Engineer: The target is a type II secretion system protein GspF domain-containing protein from Chloroflexota.

Target sequence: MNEQTHAQLVANQIPEFLHLMEVSLRSGYNVSQCLEIAVKDMSGPMTTEVQLVLAEAKAGVPLLQAFDNWLSRCPSLDLDLTVATIHEQMEAGGNLANKFQFVAQVLPKLKRVG

Starting minibinder: SKAMYIEALKNVVRRALEELAAFRPTPGQRRAIADLQRQFGGILDDLNEPGLTDADVDAIEDKLPAAITRAFAVVHQ

Modelled complex:
Amino acid sequence: MNEQTHAQLVANQIPEFLHLMEVSLRSGYNVSQCLEIAVKDMSGPMTTEVQLVLAEAKAGVPLLQAFDNWLSRCPSLDLDLTVATIHEQMEAGGNLANKFQFVAQVLPKLKRVG
Amino acid sequence: SKAMYIEALKNVVRRALEELAAFRPTPGQRRAIADLQRQFGGILDDLNEPGLTDADVDAIEDKLPAAITRAFAVVHQ
């Protein structure tokens, strides 16, 4: 196995990130607050990336655009499904926590996917 | 958007099919691999149907975790 890329290291942390987002959302926090909790409670390259998303949001970048920017920095199957889920649920007003639970169930099993 | 999400789901299913196609099964694994290929192919066909409702997508999603778990177990034995 060769050294993993930054994008792959971030992708490996996506299931943990989604679980933390799910729990935080179910506790009543909004998405931005959930991201702050993730930065506090996680470590490694995920915190670097989520800190960039939060910094863009604080600077006035729409949150969905900040997620798109994250995907551009770290393309992977895992993050692609995550960002698509966020777009769909925030636009439709659905249950984001339930969708994050589902996505976390389908991603870890396909390690070679990215 | 719903279209964006469905396309992302298709990519997950396509990747599972790619992993299954690249896997070299033992004789004892051949039936399981063929069954998984049929199952993921069916899920992909369902996702390709025009005019999917939210309920249609939910029904398709219900099939994915078990199929992914089985594929992982066979490929990583």

Analyst: All structures and binding outcomes here are computational estimates, and none has been measured.

Engineer: The first round is E61→D. On the binder's third helix, E61 forms a salt bridge with target K99 and rests against target F102. Is the variant better, worse or equivalent?

Analyst: Worse, by prediction. D61 keeps both contacts, but binder L9 loses target L81. Aspartate is one carbon shorter, so reaching the same lysine may strain the fit. The starting design remains the current lead.

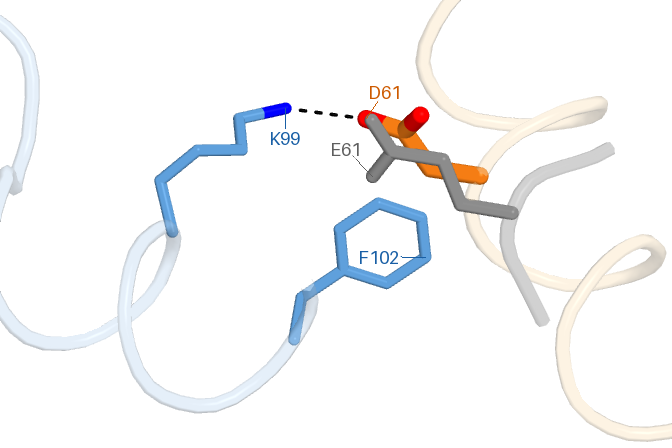
E61→D beside target K99 and F102, with the old side chain gray, the new one orange and target residues blue. The close-ups each come from a single predicted structure, whose polar contacts are dashed; the text goes by what most predictions agree on, which may be fewer bonds.

Engineer: On the same helix, D58 only grazes target K99. Which binds more tightly, the D58→W variant or the current lead?

Analyst: Neither; they look equivalent in the predictions. Tryptophan also just brushes K99, so its large ring apparently finds little to cover. D58 stays.

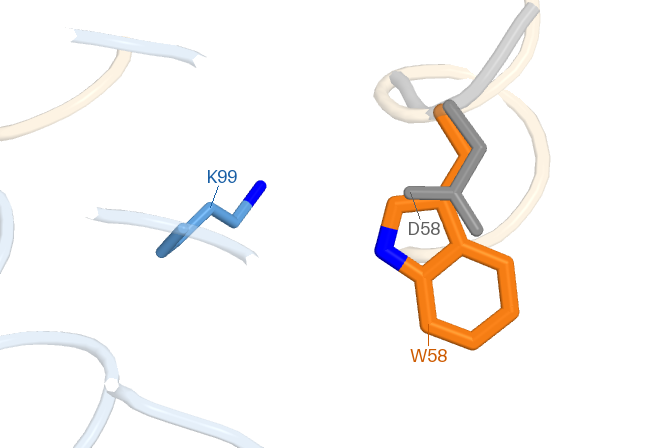
D58→W near target K99.

Engineer: How does N11→L affect the binder? N11, on the first helix, skims target L77 and D80.

Analyst: It probably underperforms the current lead, so it is dropped. Leucine makes the same marginal contacts, which leave the decline unexplained.

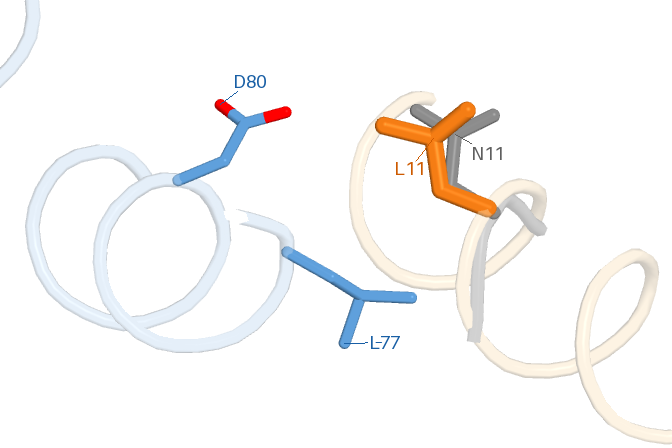
N11→L with target L77 and D80.

Engineer: Should K2→I be carried forward? K2 begins the first helix, in faint contact with target E88.

Analyst: No; it is predicted to undermine binding. Isoleucine settles against E88 and binder D58 gains a salt bridge to target K99, but binder L9 loses target L81. Removing a positive charge beside a glutamate may cost more than the packing returns.

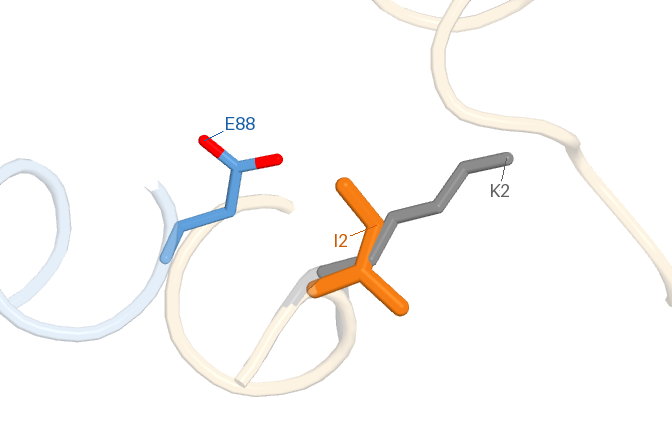
K2→I next to target E88.

Engineer: V12, in the first helix, lies against target L77 and L110. Does V12→F make a better, worse or equivalent binder?

Analyst: A far worse one, as modelled. The ring keeps L110 and reaches target L81 and L107, but gives up L77. Although leucines suit a hydrophobic partner, this one may be too bulky to seat comfortably. Valine stays.

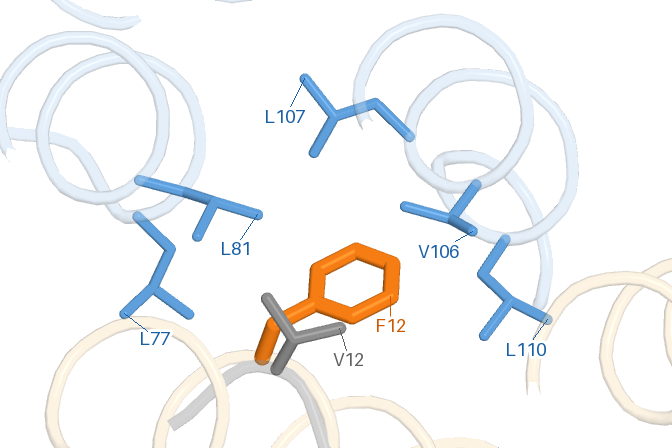
V12→F among target L77, L81, L107 and L110.

Engineer: Farther along that helix, E19 has no consistent contact with the target. Which binds more tightly, E19→A or the current lead?

Analyst: The E19→A variant is expected to, and it becomes the current lead. Alanine nestles against target V113, and binder D58 pairs with target K99, though binder L9 loses target L81. A small, helix-friendly, nonpolar residue plausibly suits the valine better than a carboxylate does.

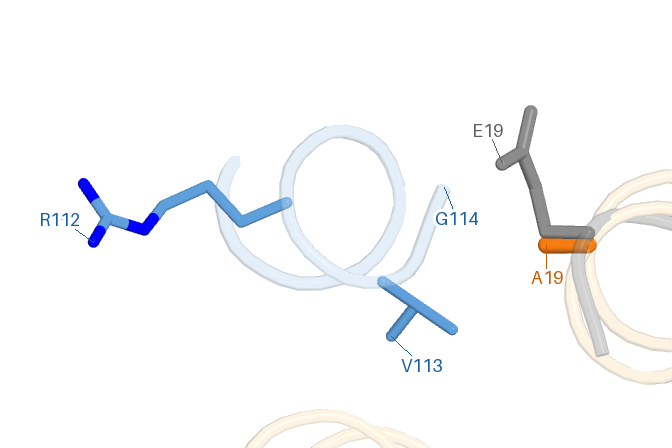
E19→A beside target R112, V113 and G114.

Engineer: What is the effect of I68→V? This third-helix isoleucine touches target V106, K109 and L110.

Analyst: It probably falls short of the current lead. Valine retains K109 and L110 but no longer reaches V106, suggesting that isoleucine's extra carbon fills useful space. I68 is kept.

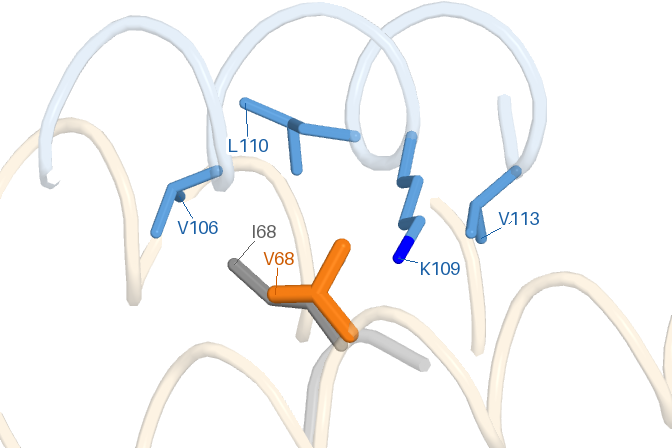
I68→V with target V106, K109 and L110.

Engineer: Should E61→M be adopted? It replaces the glutamate that pairs with target K99 and leans on target F102.

Analyst: No; predicted binding drops sharply. Methionine still meets F102 but cannot form the salt bridge, and binder L9, V12 and P65 each lose a contact. The charge pair may help hold both helices in position.

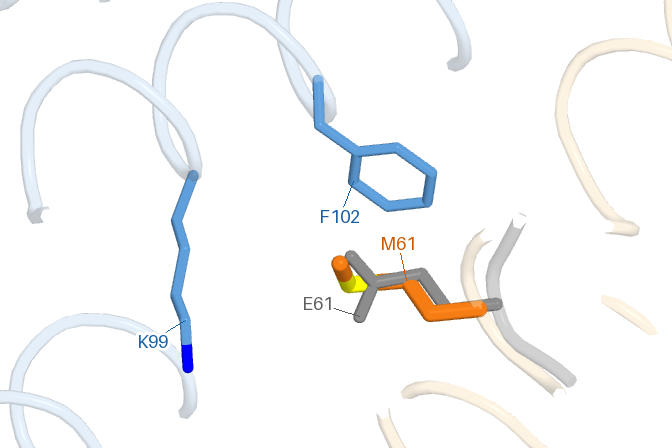
E61→M near target K99 and F102.

Engineer: Next is A8→L + F72→E. First-helix A8 sits against target L81, and third-helix F72 against target R112. Better, worse or equivalent?

Analyst: Far worse in the predictions, so neither is kept. L8 adds target D80 and E72 forms a salt bridge with R112, yet binder S1 and M4 lose target E91 and H87. Leucine might pry that end of the helix away, but this pair cannot assign the blame.

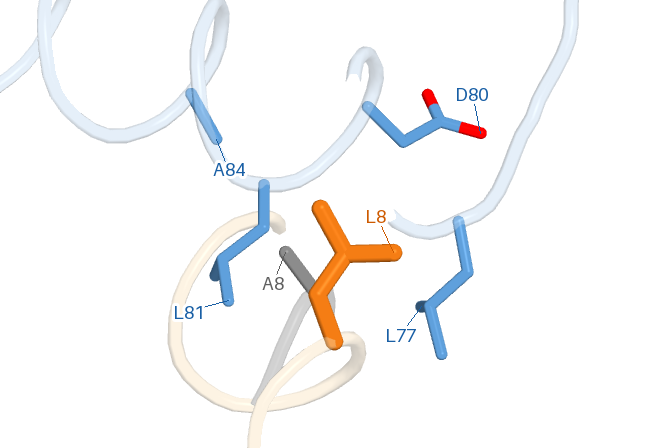
A8→L among target L77, D80, L81 and A84.

Engineer: Compare A19→L + F72→Q with the current lead, where A19 touches target V113 and F72 touches target R112. Which binds more tightly?

Analyst: The current lead does, by computation. L19 contacts target L110 and R112 instead, and Q72 meets target K109. Binder A71 and V75 also let go of V113, so uncovering that valine may be the cost, whichever substitution causes it.

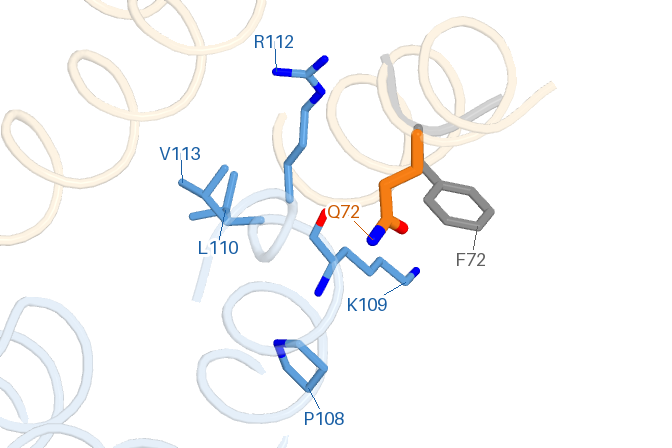
F72→Q with target K109, L110, R112 and V113.

Engineer: How does L64→N fare? L64 extends from the third helix onto target F102.

Analyst: It probably trails the current lead by a wide margin and is set aside. Asparagine finds no stable partner, the binder shifts, and binder L9 also loses F102. Binder F72 picks up target L81, V106 and L107 without rescuing the result. A polar amide seems a poor replacement for leucine beside that aromatic ring.

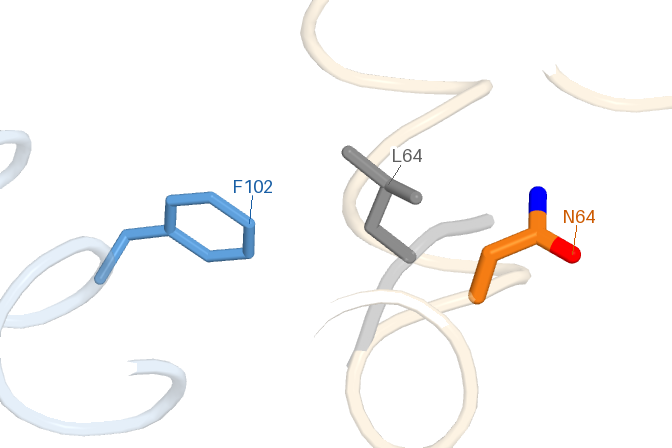
L64→N next to target F102.

Engineer: Binder L9 meets that same F102 from the first helix. Should L9→S go forward?

Analyst: No; it is expected to damage binding severely. The variant cannot be placed reliably on the target, so its contacts are unknown. Small, polar serine may leave a gap in the hydrophobic interface or weaken the binder's own fold.

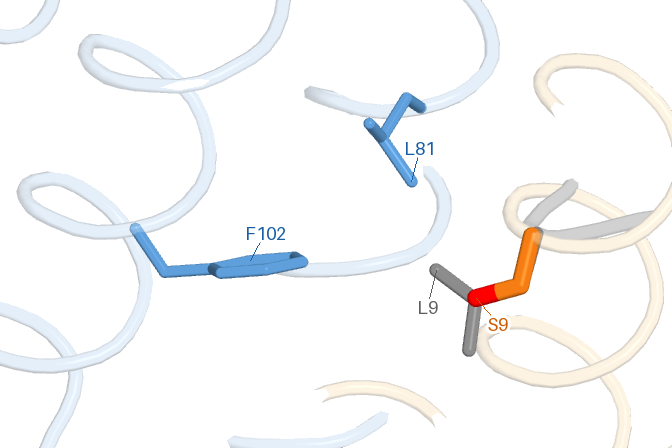
L9→S, overlaid on the earlier design's pose, with target L81 and F102.

Engineer: Now F72→M alone, replacing the ring that lies on target R112. Better, worse or equivalent?

Analyst: Better, as predicted, so it joins E19→A in the current lead. Methionine keeps R112 and adds target K109, while binder A19 gains target G114. A flexible chain may fit along the carbon stems of lysine and arginine more easily than a rigid ring.

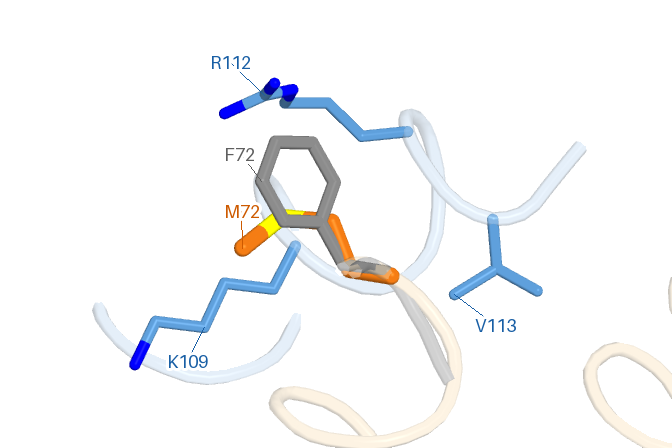
F72→M beside target K109, R112 and V113.

Engineer: Binder D58 and E61 both form salt bridges with target K99, and E61 also touches target F102. Which binds more tightly, D58→K + E61→H or the current lead?

Analyst: The current lead, by a large predicted margin. No dependable bound arrangement emerges for the variant. Removing both acids and placing a positive charge near K99 plausibly turns attraction into repulsion, though the two effects are not separated.

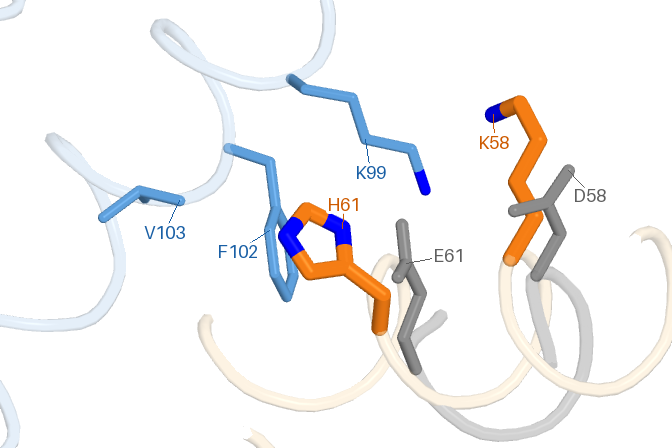
D58→K + E61→H, superimposed on the earlier design's pose, with target K99, F102 and V103.

Engineer: What does D54→N + E61→P do? Third-helix D54 sits close to the like charge of target E88, while E61 holds target K99 and F102.

Analyst: It probably underperforms the current lead, so both are left out. N54 removes the like-charge pairing and only brushes target E88 and A92. P61 keeps F102, but both salt bridges to K99 disappear. That loss, or proline distorting the helix, may outweigh any relief at position 54.

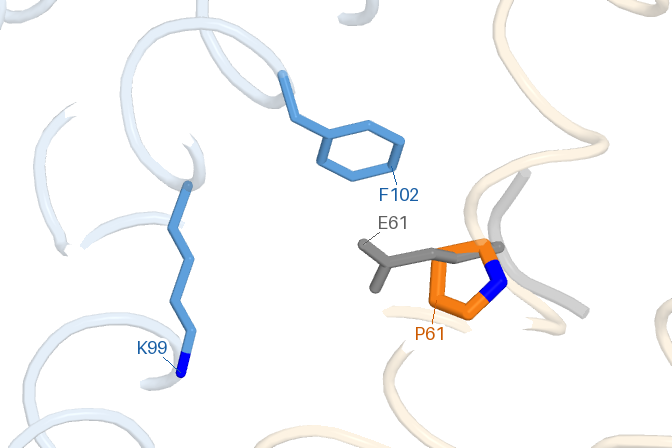
E61→P near target K99 and F102.

Engineer: Should L20→R + V75→A be included? First-helix L20 has no regular target partner, and third-helix V75 presses on target V113.

Analyst: No; modelled binding is much weaker. Neither new residue holds a target contact, and binder A19 and A71 lose V113 as well. Alanine may be too short here, or arginine may disturb the nonpolar cluster around that valine.

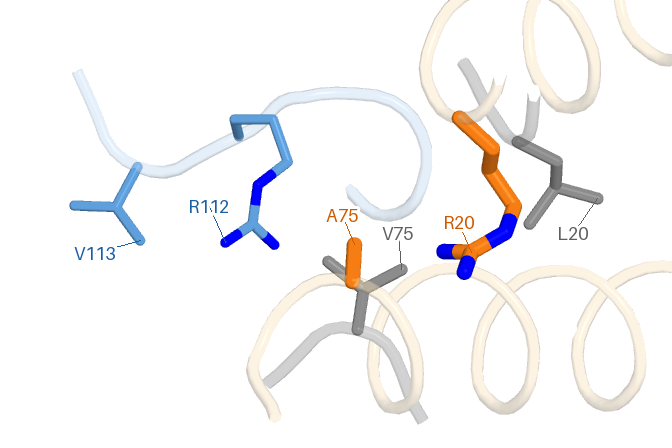
L20→R + V75→A with target R112 and V113.

Engineer: Take A8→L by itself, enlarging the alanine against target L81. Better, worse or equivalent?

Analyst: Far worse by prediction, with no trustworthy placement on the target. Alanine stays, probably because the helices approach too closely for leucine. This substitution could account for the earlier A8→L + F72→E result, leaving the effect of F72→E unknown.

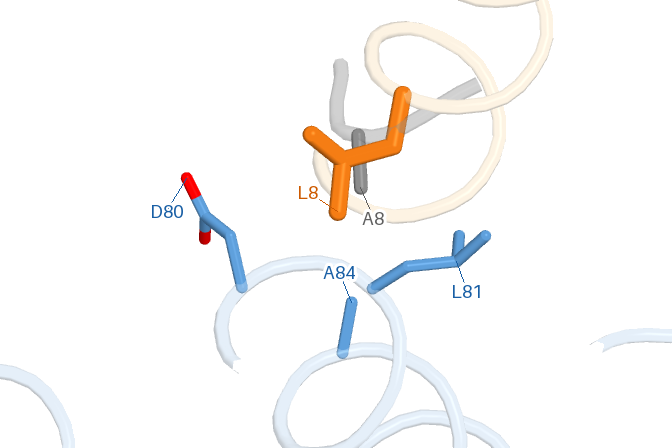
A8→L beside target D80, L81 and A84.

Engineer: In the third helix, P65 contacts target F102, Q105 and V106, and M72 contacts target K109 and R112. Which binds more tightly, P65→L + M72→A or the current lead?

Analyst: The variant is predicted to, and it becomes the current lead. L65 keeps Q105 and V106, while A72 keeps R112. Binder L20 now reaches target V113, binder E61 adds packing against target K99, and binder T69 trades its hydrogen bond to K109 for packing. Replacing proline may regularize the helix, and alanine may let it settle closer, but neither can be credited alone.

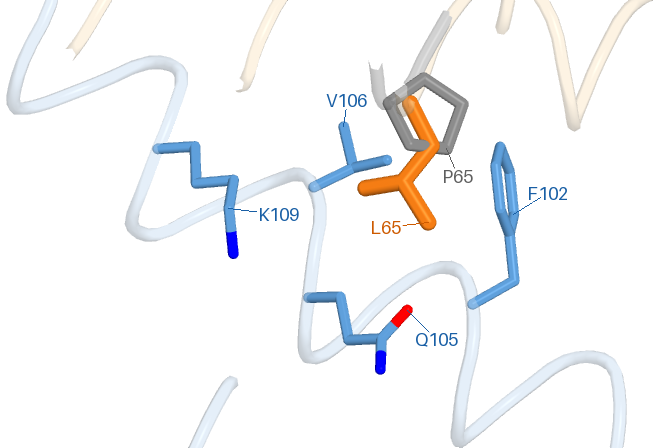
P65→L among target F102, Q105, V106 and K109.

Engineer: How does E61→M + L65→Q compare? E61 has its salt bridge to target K99 and lies along both K99 and F102; L65 covers target Q105 and V106.

Analyst: It probably does worse than the current lead. M61 keeps the packing but loses the salt bridge. Q65 hydrogen-bonds to Q105 and touches F102 and V106. The missing charge is a likely cause, since E61→M alone also lowers predicted binding.

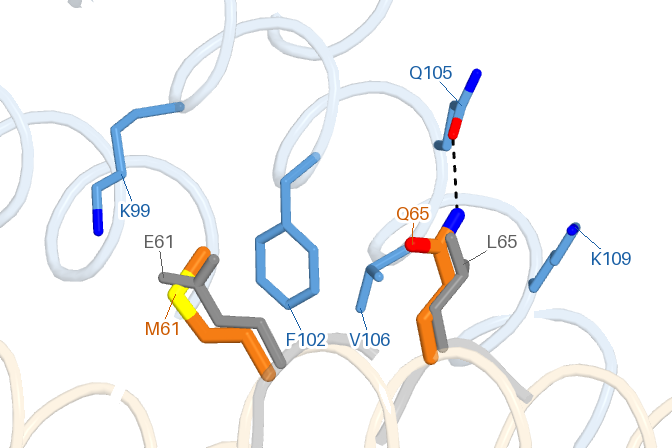
E61→M + L65→Q with target K99, F102, Q105 and V106.

Engineer: Which design comes out best overall?

Analyst: The one carrying E19→A + P65→L + F72→A relative to the start, with position 72 passing through methionine. It is predicted to bind far better than the starting design, with a confidently modelled interface.

Final sequence: SKAMYIEALKNVVRRALEALAAFRPTPGQRRAIADLQRQFGGILDDLNEPGLTDADVDAIEDKLLAAITRAAAVVHQ

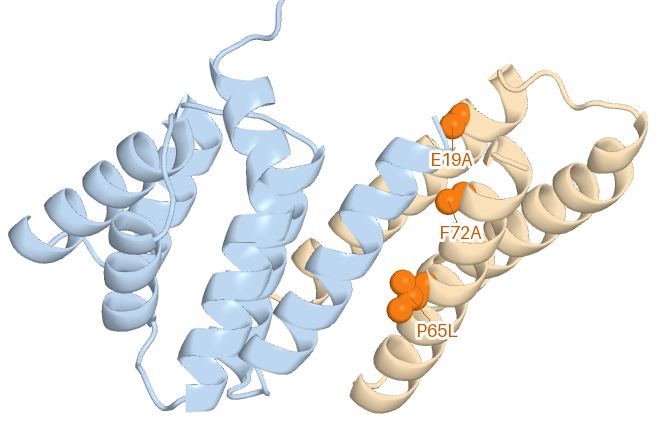
The final complex, with the target pale blue, the binder pale orange and side chains that differ from the start as orange spheres.

Engineer: What does this target want from a binder?

Analyst: The predictions favor a closely fitted nonpolar face on the binder's first and third helices. That means leucines at 9 and 64 near target F102, and isoleucine at 68 against target K109 and L110. Around target V113, they favor alanine at 19 in a cluster with binder L20, A71 and V75. Leucine at 65, on target Q105 and V106, is supported together with alanine at 72, on target R112. Target K99 calls for negative charge, with glutamate the best residue tried at binder position 61 and D58 supplying a second salt bridge.

They disfavor added bulk at binder positions 8 and 12, polar residues at 9 and 64, and shortening or neutralizing E61. Extra hydrophobic side chains at marginal positions 2, 11 and 58 bring no predicted gain. Across these rounds, a new contact often fails to pay for the ones lost elsewhere.